A binder for this site on the cellobiose-specific PTS system IIA component from Lactococcus had to cover a mixed, mostly helical surface. Flexible, greasy methionines lay among carboxylates, amides and histidines, so burying the nonpolar part risked stranding polar groups without water or a partner.

Target sequence: MSDKYENPTSDEYMEVVMGIIMSGGNAKGLAFQAIQQAKEGNFAEAEQSLTDASNELRNAHDVQTDLLTRLAQGEKIGWNLYMVHAQDHLMNAITFKDLAVELVGQEKRIQALENK

Starting binder sequence: SYLERFMRLIESGKGREAQREFKRAIKQLKREAKSPEEFRRAYRIYVREALAFYLDFERNPEAVRRARNQ

Structure prediction before any mutation:
Amino acid sequence: MSDKYENPTSDEYMEVVMGIIMSGGNAKGLAFQAIQQAKEGNFAEAEQSLTDASNELRNAHDVQTDLLTRLAQGEKIGWNLYMVHAQDHLMNAITFKDLAVELVGQEKRIQALENK
Amino acid sequence: SYLERFMRLIESGKGREAQREFKRAIKQLKREAKSPEEFRRAYRIYVREALAFYLDFERNPEAVRRARNQ
């Protein structure tokens, strides 16, 4: 009997891939929404969207942590292009969210100066 | 269907709701299955079709929306 995630074309593996891709995409969308909310002057909403983006990234991190823990415990963990794509989504979303935090902060400063 | 519900959520930009629906649908398919073989088949179809749709939509959202609205 093979390890749960040894075959990267198994249905269980593809479910994990889907989860990571969706969590990354959701985080990026929320970070983009935060920037737009800040531009509209809706800073409380922007901060909530950034918090929600961080929560989505935690979801993807939890999945990756489970895989890493299994690997450390001696389970065989497969990989394929879908998992690479999922990792690209996750890293892209992390970077985008970090920049969105800075852009929301700068928008606050810009609007404060404009109201002087 | 579960897949149609998932696709509508993705098309509407409701990604977090779509992810919750994806998880819910798999649990429901397990509850509804009358045998392990029925579950395995339904699970395989759902996961692969949902992923295929998601990747198609990610690449060209307008083409996917047009095909489904016509």

The structures and the changes in binding described here all came from computation, and none was measured at the bench. The 70-residue binder met the target mainly through its second and third helices. Each variant was built on and compared with the reference, the best design up to that point, which initially was the starting sequence.

The first variant, Y43N/L51W, altered the binder's third helix, where Tyr43 lay against the target's Asp11 and hydrogen-bonded to Glu15, and Leu51 rested on Met18. The modelled interface deteriorated sharply, leaving no reliable docking. Asparagine may have been too short, or tryptophan too bulky, but the effects could not be separated.

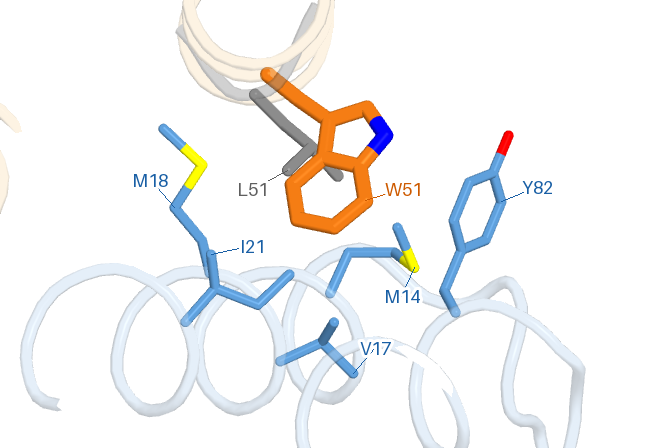
L51W near target Met14, Met18 and Tyr82, with the old side chain gray, the new one orange and target residues blue. In every panel, a dashed line is a polar contact in that particular model; some don't hold up in repeat predictions, and the text doesn't count them.

L55T replaced a binder leucine that leaned on the target's Tyr82. This edit alone was predicted to be strongly deleterious, and the binder could no longer be placed with confidence. Threonine is shorter, more polar and less comfortable in a helix, so it probably supported the aromatic ring poorly.

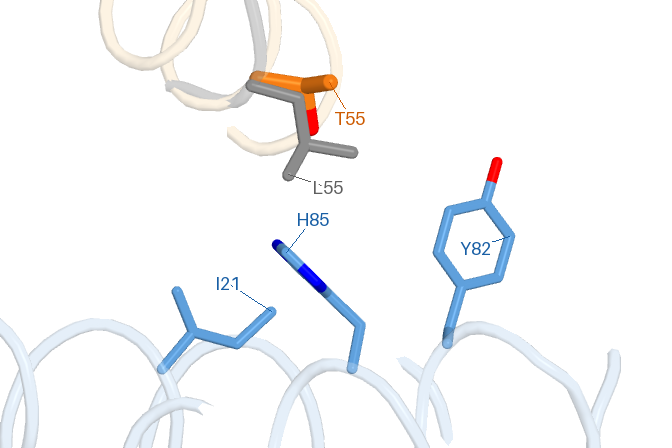
L55T laid onto the reference pose, near target Ile21, Tyr82 and His85.

In Q19E/Y54F, the binder's Gln19 had touched target Met22 and hydrogen-bonded to Ser23, Asn26 and the Gly19 backbone, while Tyr54 covered Met18, Ile21 and Met22. The pair was expected to hurt badly and gave no credible complex. Glutamate would lose the amide's donor capacity and bring negative charge near target Glu56, though the missing tyrosine hydroxyl might also have mattered.

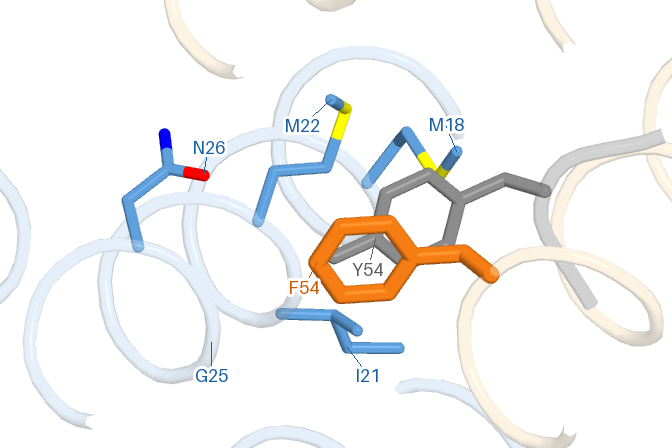
Y54F beside target Met18, Ile21 and Met22.

R48H/E58D shortened two polar binder residues. Arg48 had formed a salt bridge with target Asp11 and a hydrogen bond to the Thr9 backbone, and Glu58 had bonded to His85 and His89. The prediction was strongly deleterious, with the binding mode uncertain. Aspartate kept the charge, so lost reach was a plausible problem at either position.

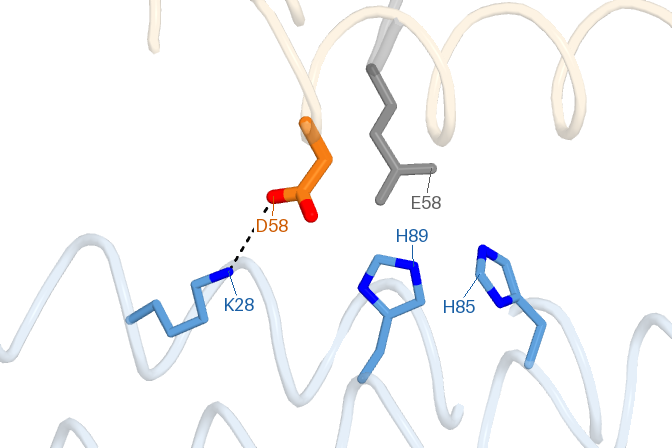
E58D with target Lys28, His85 and His89.

I26F/R48M enlarged the binder's Ile26, which sat against target Glu15, and removed the arginine that held Asp11 and Thr9. Again the modelled interface deteriorated severely, with no dependable arrangement. Methionine cannot reproduce a guanidinium's bonds, although crowding by phenylalanine was also possible.

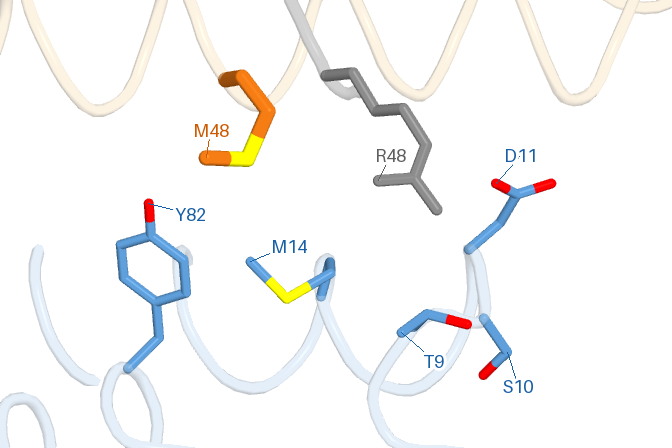
R48M near target Thr9, Asp11 and Met14.

A18V/Y54P changed the binder's Ala18, which only grazed target Met22, and Tyr54, which spanned Met18, Ile21 and Met22. It was expected to hurt greatly, and no trustworthy placement emerged. Proline was the likelier culprit, since it removes the ring and disrupts helical hydrogen bonding, but valine was never tested alone.

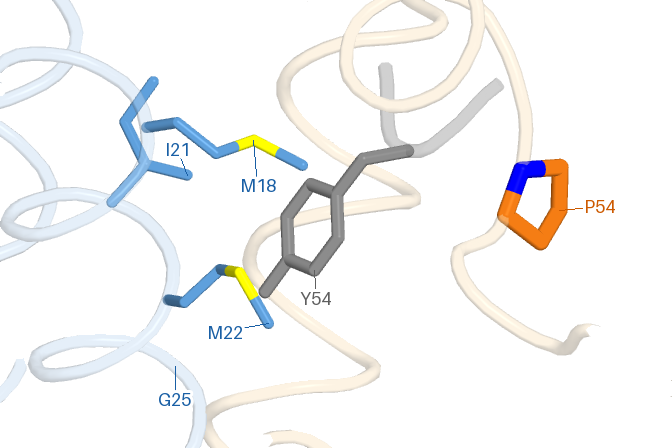
Y54P laid onto the reference pose, beside target Met18, Ile21 and Met22.

R44H exchanged a binder arginine that lay against target Asp11 and formed a salt bridge with it. The edit was predicted to be beneficial, and this variant became the reference. His44 stayed against Asp11, now through a hydrogen bond, and elsewhere the binder's Arg16 gained a salt bridge to target Glu56. With Arg48 already supplying charge at Asp11, a compact partner may have fitted better than another long cation.

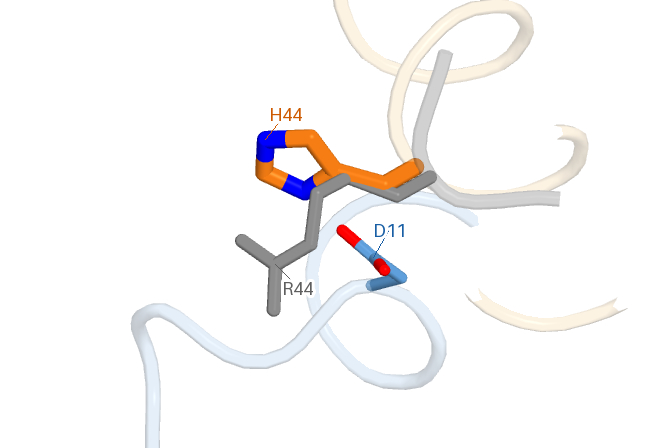
R44H next to target Asp11.

Y54E/E58M put a charge in place of the binder tyrosine on the target's methionine patch, and a nonpolar chain in place of Glu58, now hydrogen-bonded to His89. The modelled interface deteriorated drastically and the docking became unreliable. Each edit appeared to oppose the chemistry it faced, so neither could be blamed alone.

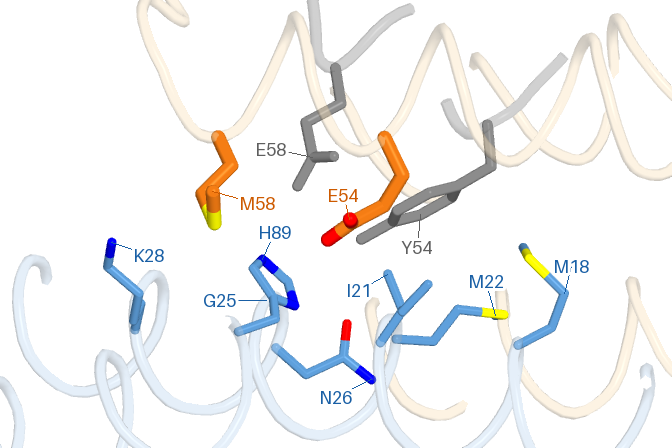
Y54E/E58M with target Met18, Ile21, Met22 and His89.

E58L changed only the binder glutamate bonded to target His89. It was predicted to be strongly deleterious, with no convincing bound structure. Leucine offers an imidazole nothing to bond with, which suggested that this polar contact helped locate the end of the third helix.

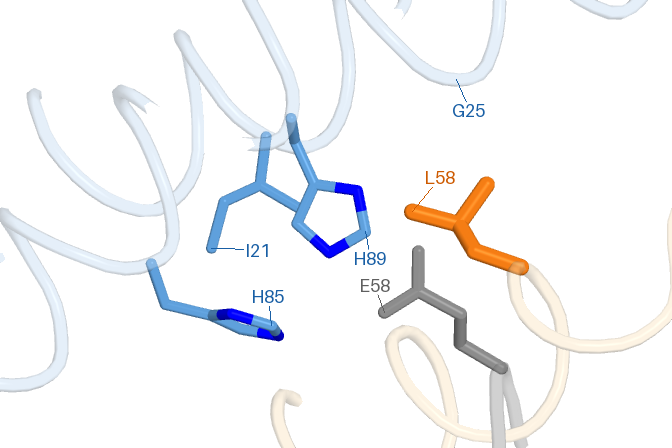
E58L near target His85 and His89.

Q19R/E58N replaced both the binder glutamine bonded to target Gly19, Ser23 and Asn26 and the glutamate at His89. The combination was expected to hurt substantially, and the complex was again poorly defined. Asparagine lacks glutamate's length and charge, which might have been enough, so arginine's own effect remained unknown.

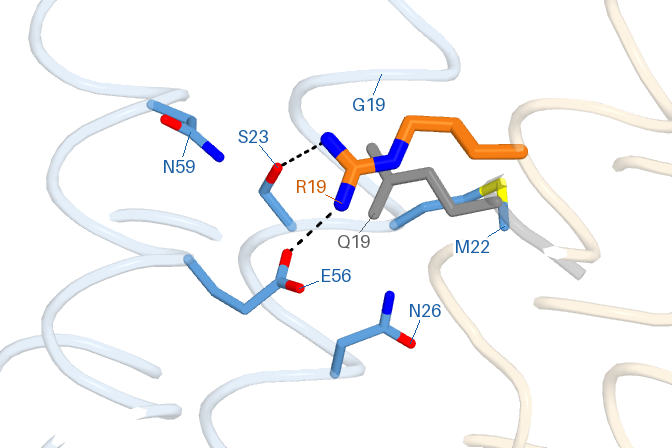
Q19R among target Gly19, Met22, Ser23, Asn26 and Glu56.

Q19K/V47I revisited that glutamine and added a methyl group to the binder's Val47, which rested on target Met14. The modelled interface improved, and both edits joined His44 in the reference. Lys19 kept the contacts with Met22 and Ser23, gave up the bonds to Gly19 and Asn26, and formed a salt bridge with target Glu56, while the binder's Arg16 lost its own bridge to that residue. Ile47 reached Glu15 as well as Met14. Better charge pairing, fuller packing or both could have been responsible.

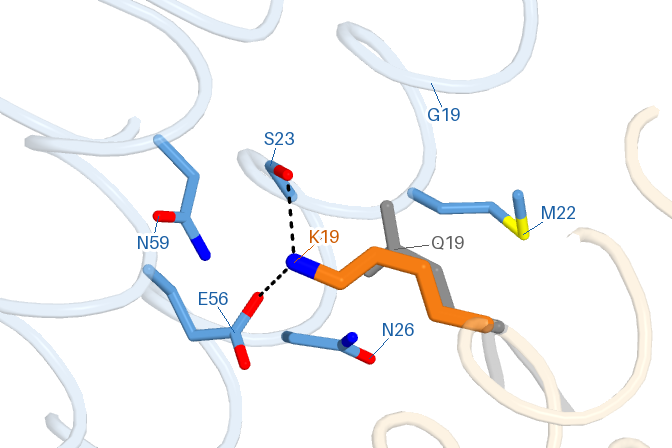
Q19K among target Gly19, Met22, Ser23, Asn26 and Glu56.

In A50Q/E58N, the binder's Ala50 had just brushed target Met18, and Glu58 in the new reference bonded to both His85 and His89. The variant was predicted to be highly deleterious and could not be docked reliably. Glutamine may have crowded the methionine, but the result also fitted the earlier losses whenever Glu58 was replaced.

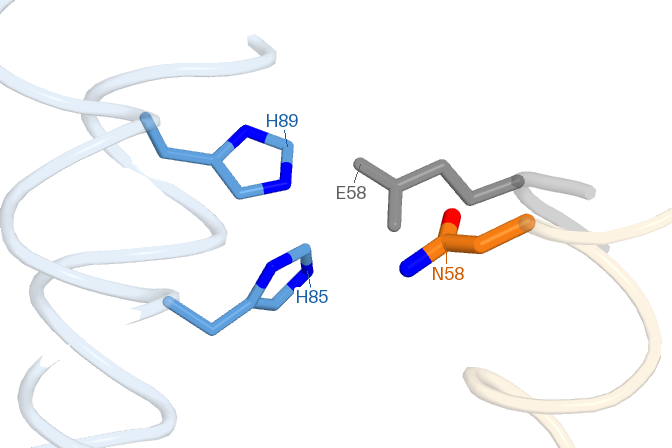
E58N laid onto the reference pose, facing target His85 and His89.

I47R put a long cation where the binder's isoleucine touched target Met14 and Glu15. The modelled interface deteriorated markedly. Arg47 still touched Met14 but made no salt bridge with the nearby acids. The binder's Phe22 lost contact with Glu15 and Met22, and its Tyr43 left Glu12 while gaining a bond to the Asp11 backbone. The arginine seemed to have disturbed the surrounding packing.

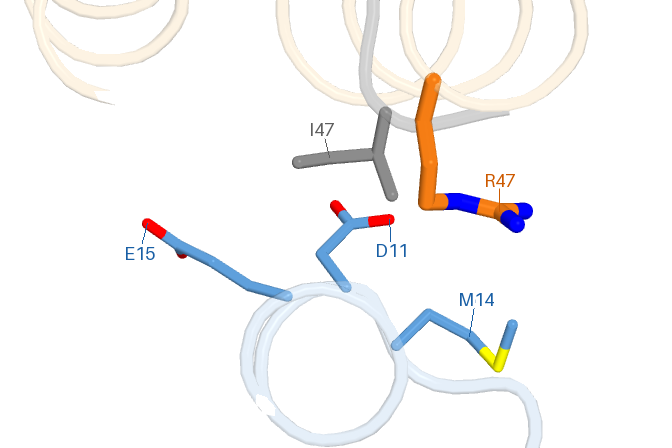
I47R near target Asp11, Met14 and Glu15.

F6L/R48Y altered Phe6, which reached from the binder's first helix to target Met18 and Met22, and Arg48, still bonded to Thr9 and Asp11. It was expected to hurt severely, and no secure placement was found. Thinner coverage of the methionines or loss of the salt bridge could each have contributed.

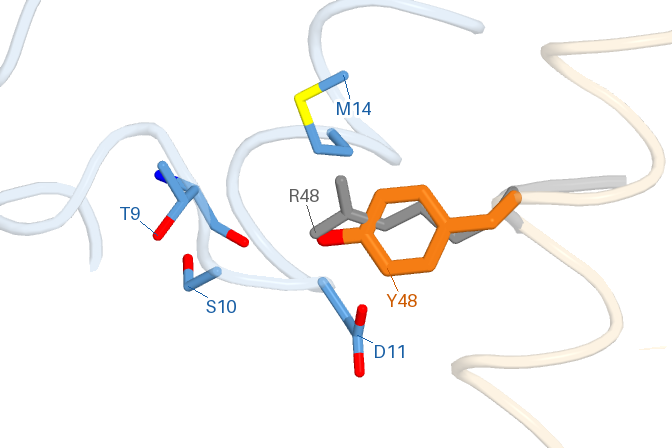
R48Y laid onto the reference pose, near target Thr9, Asp11 and Met14.

I47V/R48Q restored valine where the binder's Ile47 met target Met14 and Glu15, and neutralized the arginine at Thr9 and Asp11. This was predicted to be deleterious, though less drastically than the other losses. Val47 retained only Met14, and Gln48 merely skimmed Asp11 and Met14. Both positions lost contacts, so both may have shared the cost.

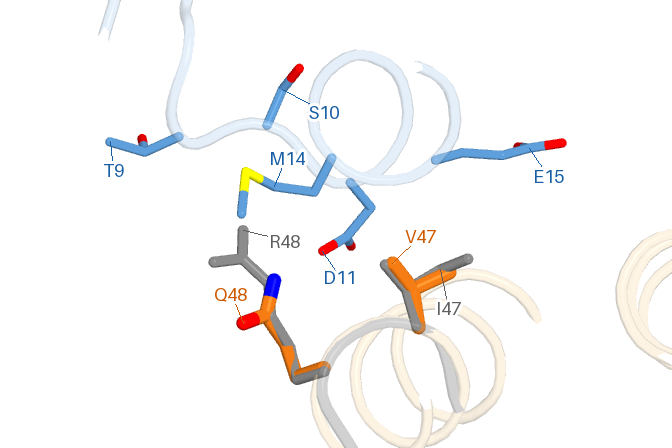
I47V/R48Q with target Thr9, Asp11, Met14 and Glu15.

K23F/D56A changed the binder's Lys23 and Asp56, neither of which touched the target consistently. The pair was expected to help and was carried forward. Phe23 settled against target Glu15, Ile47 gained contact with Asp11, and Ala56 still made no steady contact. The ring may have extended the packing along the glutamate's methylenes, and alanine may have steadied the third helix, but neither was tested separately.

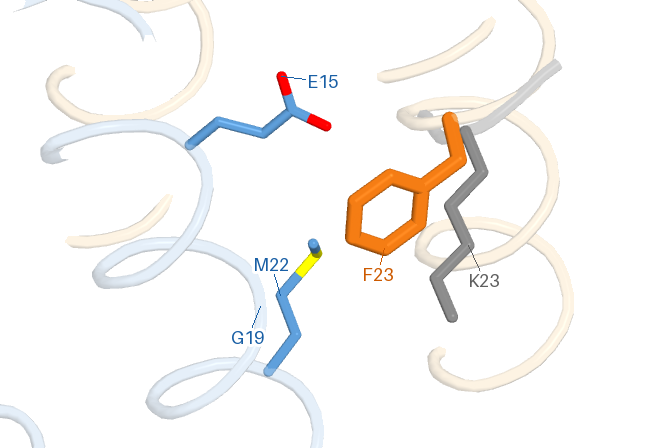
K23F near target Glu15, Gly19 and Met22.

That variant was the best overall, carrying Q19K/K23F/R44H/V47I/D56A. Its interface was confidently modelled and predicted to be far better than that of the starting design.

Final binder sequence: SYLERFMRLIESGKGREAKREFFRAIKQLKREAKSPEEFRRAYHIYIREALAFYLAFERNPEAVRRARNQ

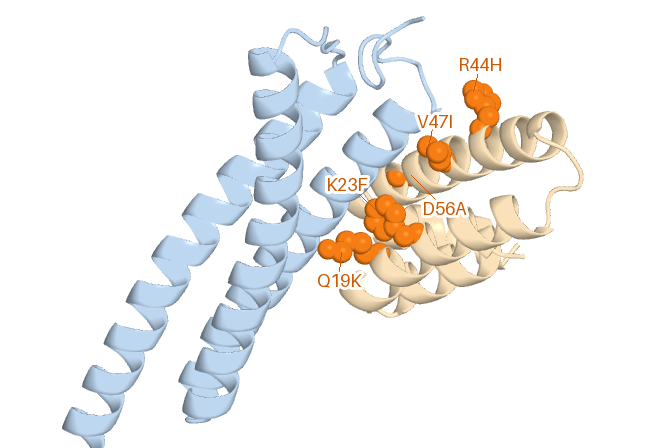
The final complex, with the target pale blue, the binder pale orange and side chains that differ from the start as orange spheres.

For this target, the predictions favored a nonpolar center held between polar anchors. The binder's Phe6, Phe22, Leu51 and Tyr54 covered the patch formed by target Met18, Ile21 and Met22, with Leu55 on Tyr82 and a branched aliphatic residue at binder position 47 on Met14. Around the target's Glu15, the best design used Tyr43 for hydrogen bonding and Phe23 and Ile26 for packing. The favored anchors were a long cation at binder position 48 and histidine at 44 for target Asp11, a full-length glutamate at 58 for His89, and Arg16 and Lys19 for target Asp52 and Glu56.

The predictions argued most directly against threonine at binder position 55, leucine at 58 and arginine at 47. Every variant that replaced Arg48 or Tyr54 also fared worse, though always alongside another edit. They did not favor simply adding positive charge near the target's acids, where the fit of each side chain appeared to matter as much as its charge.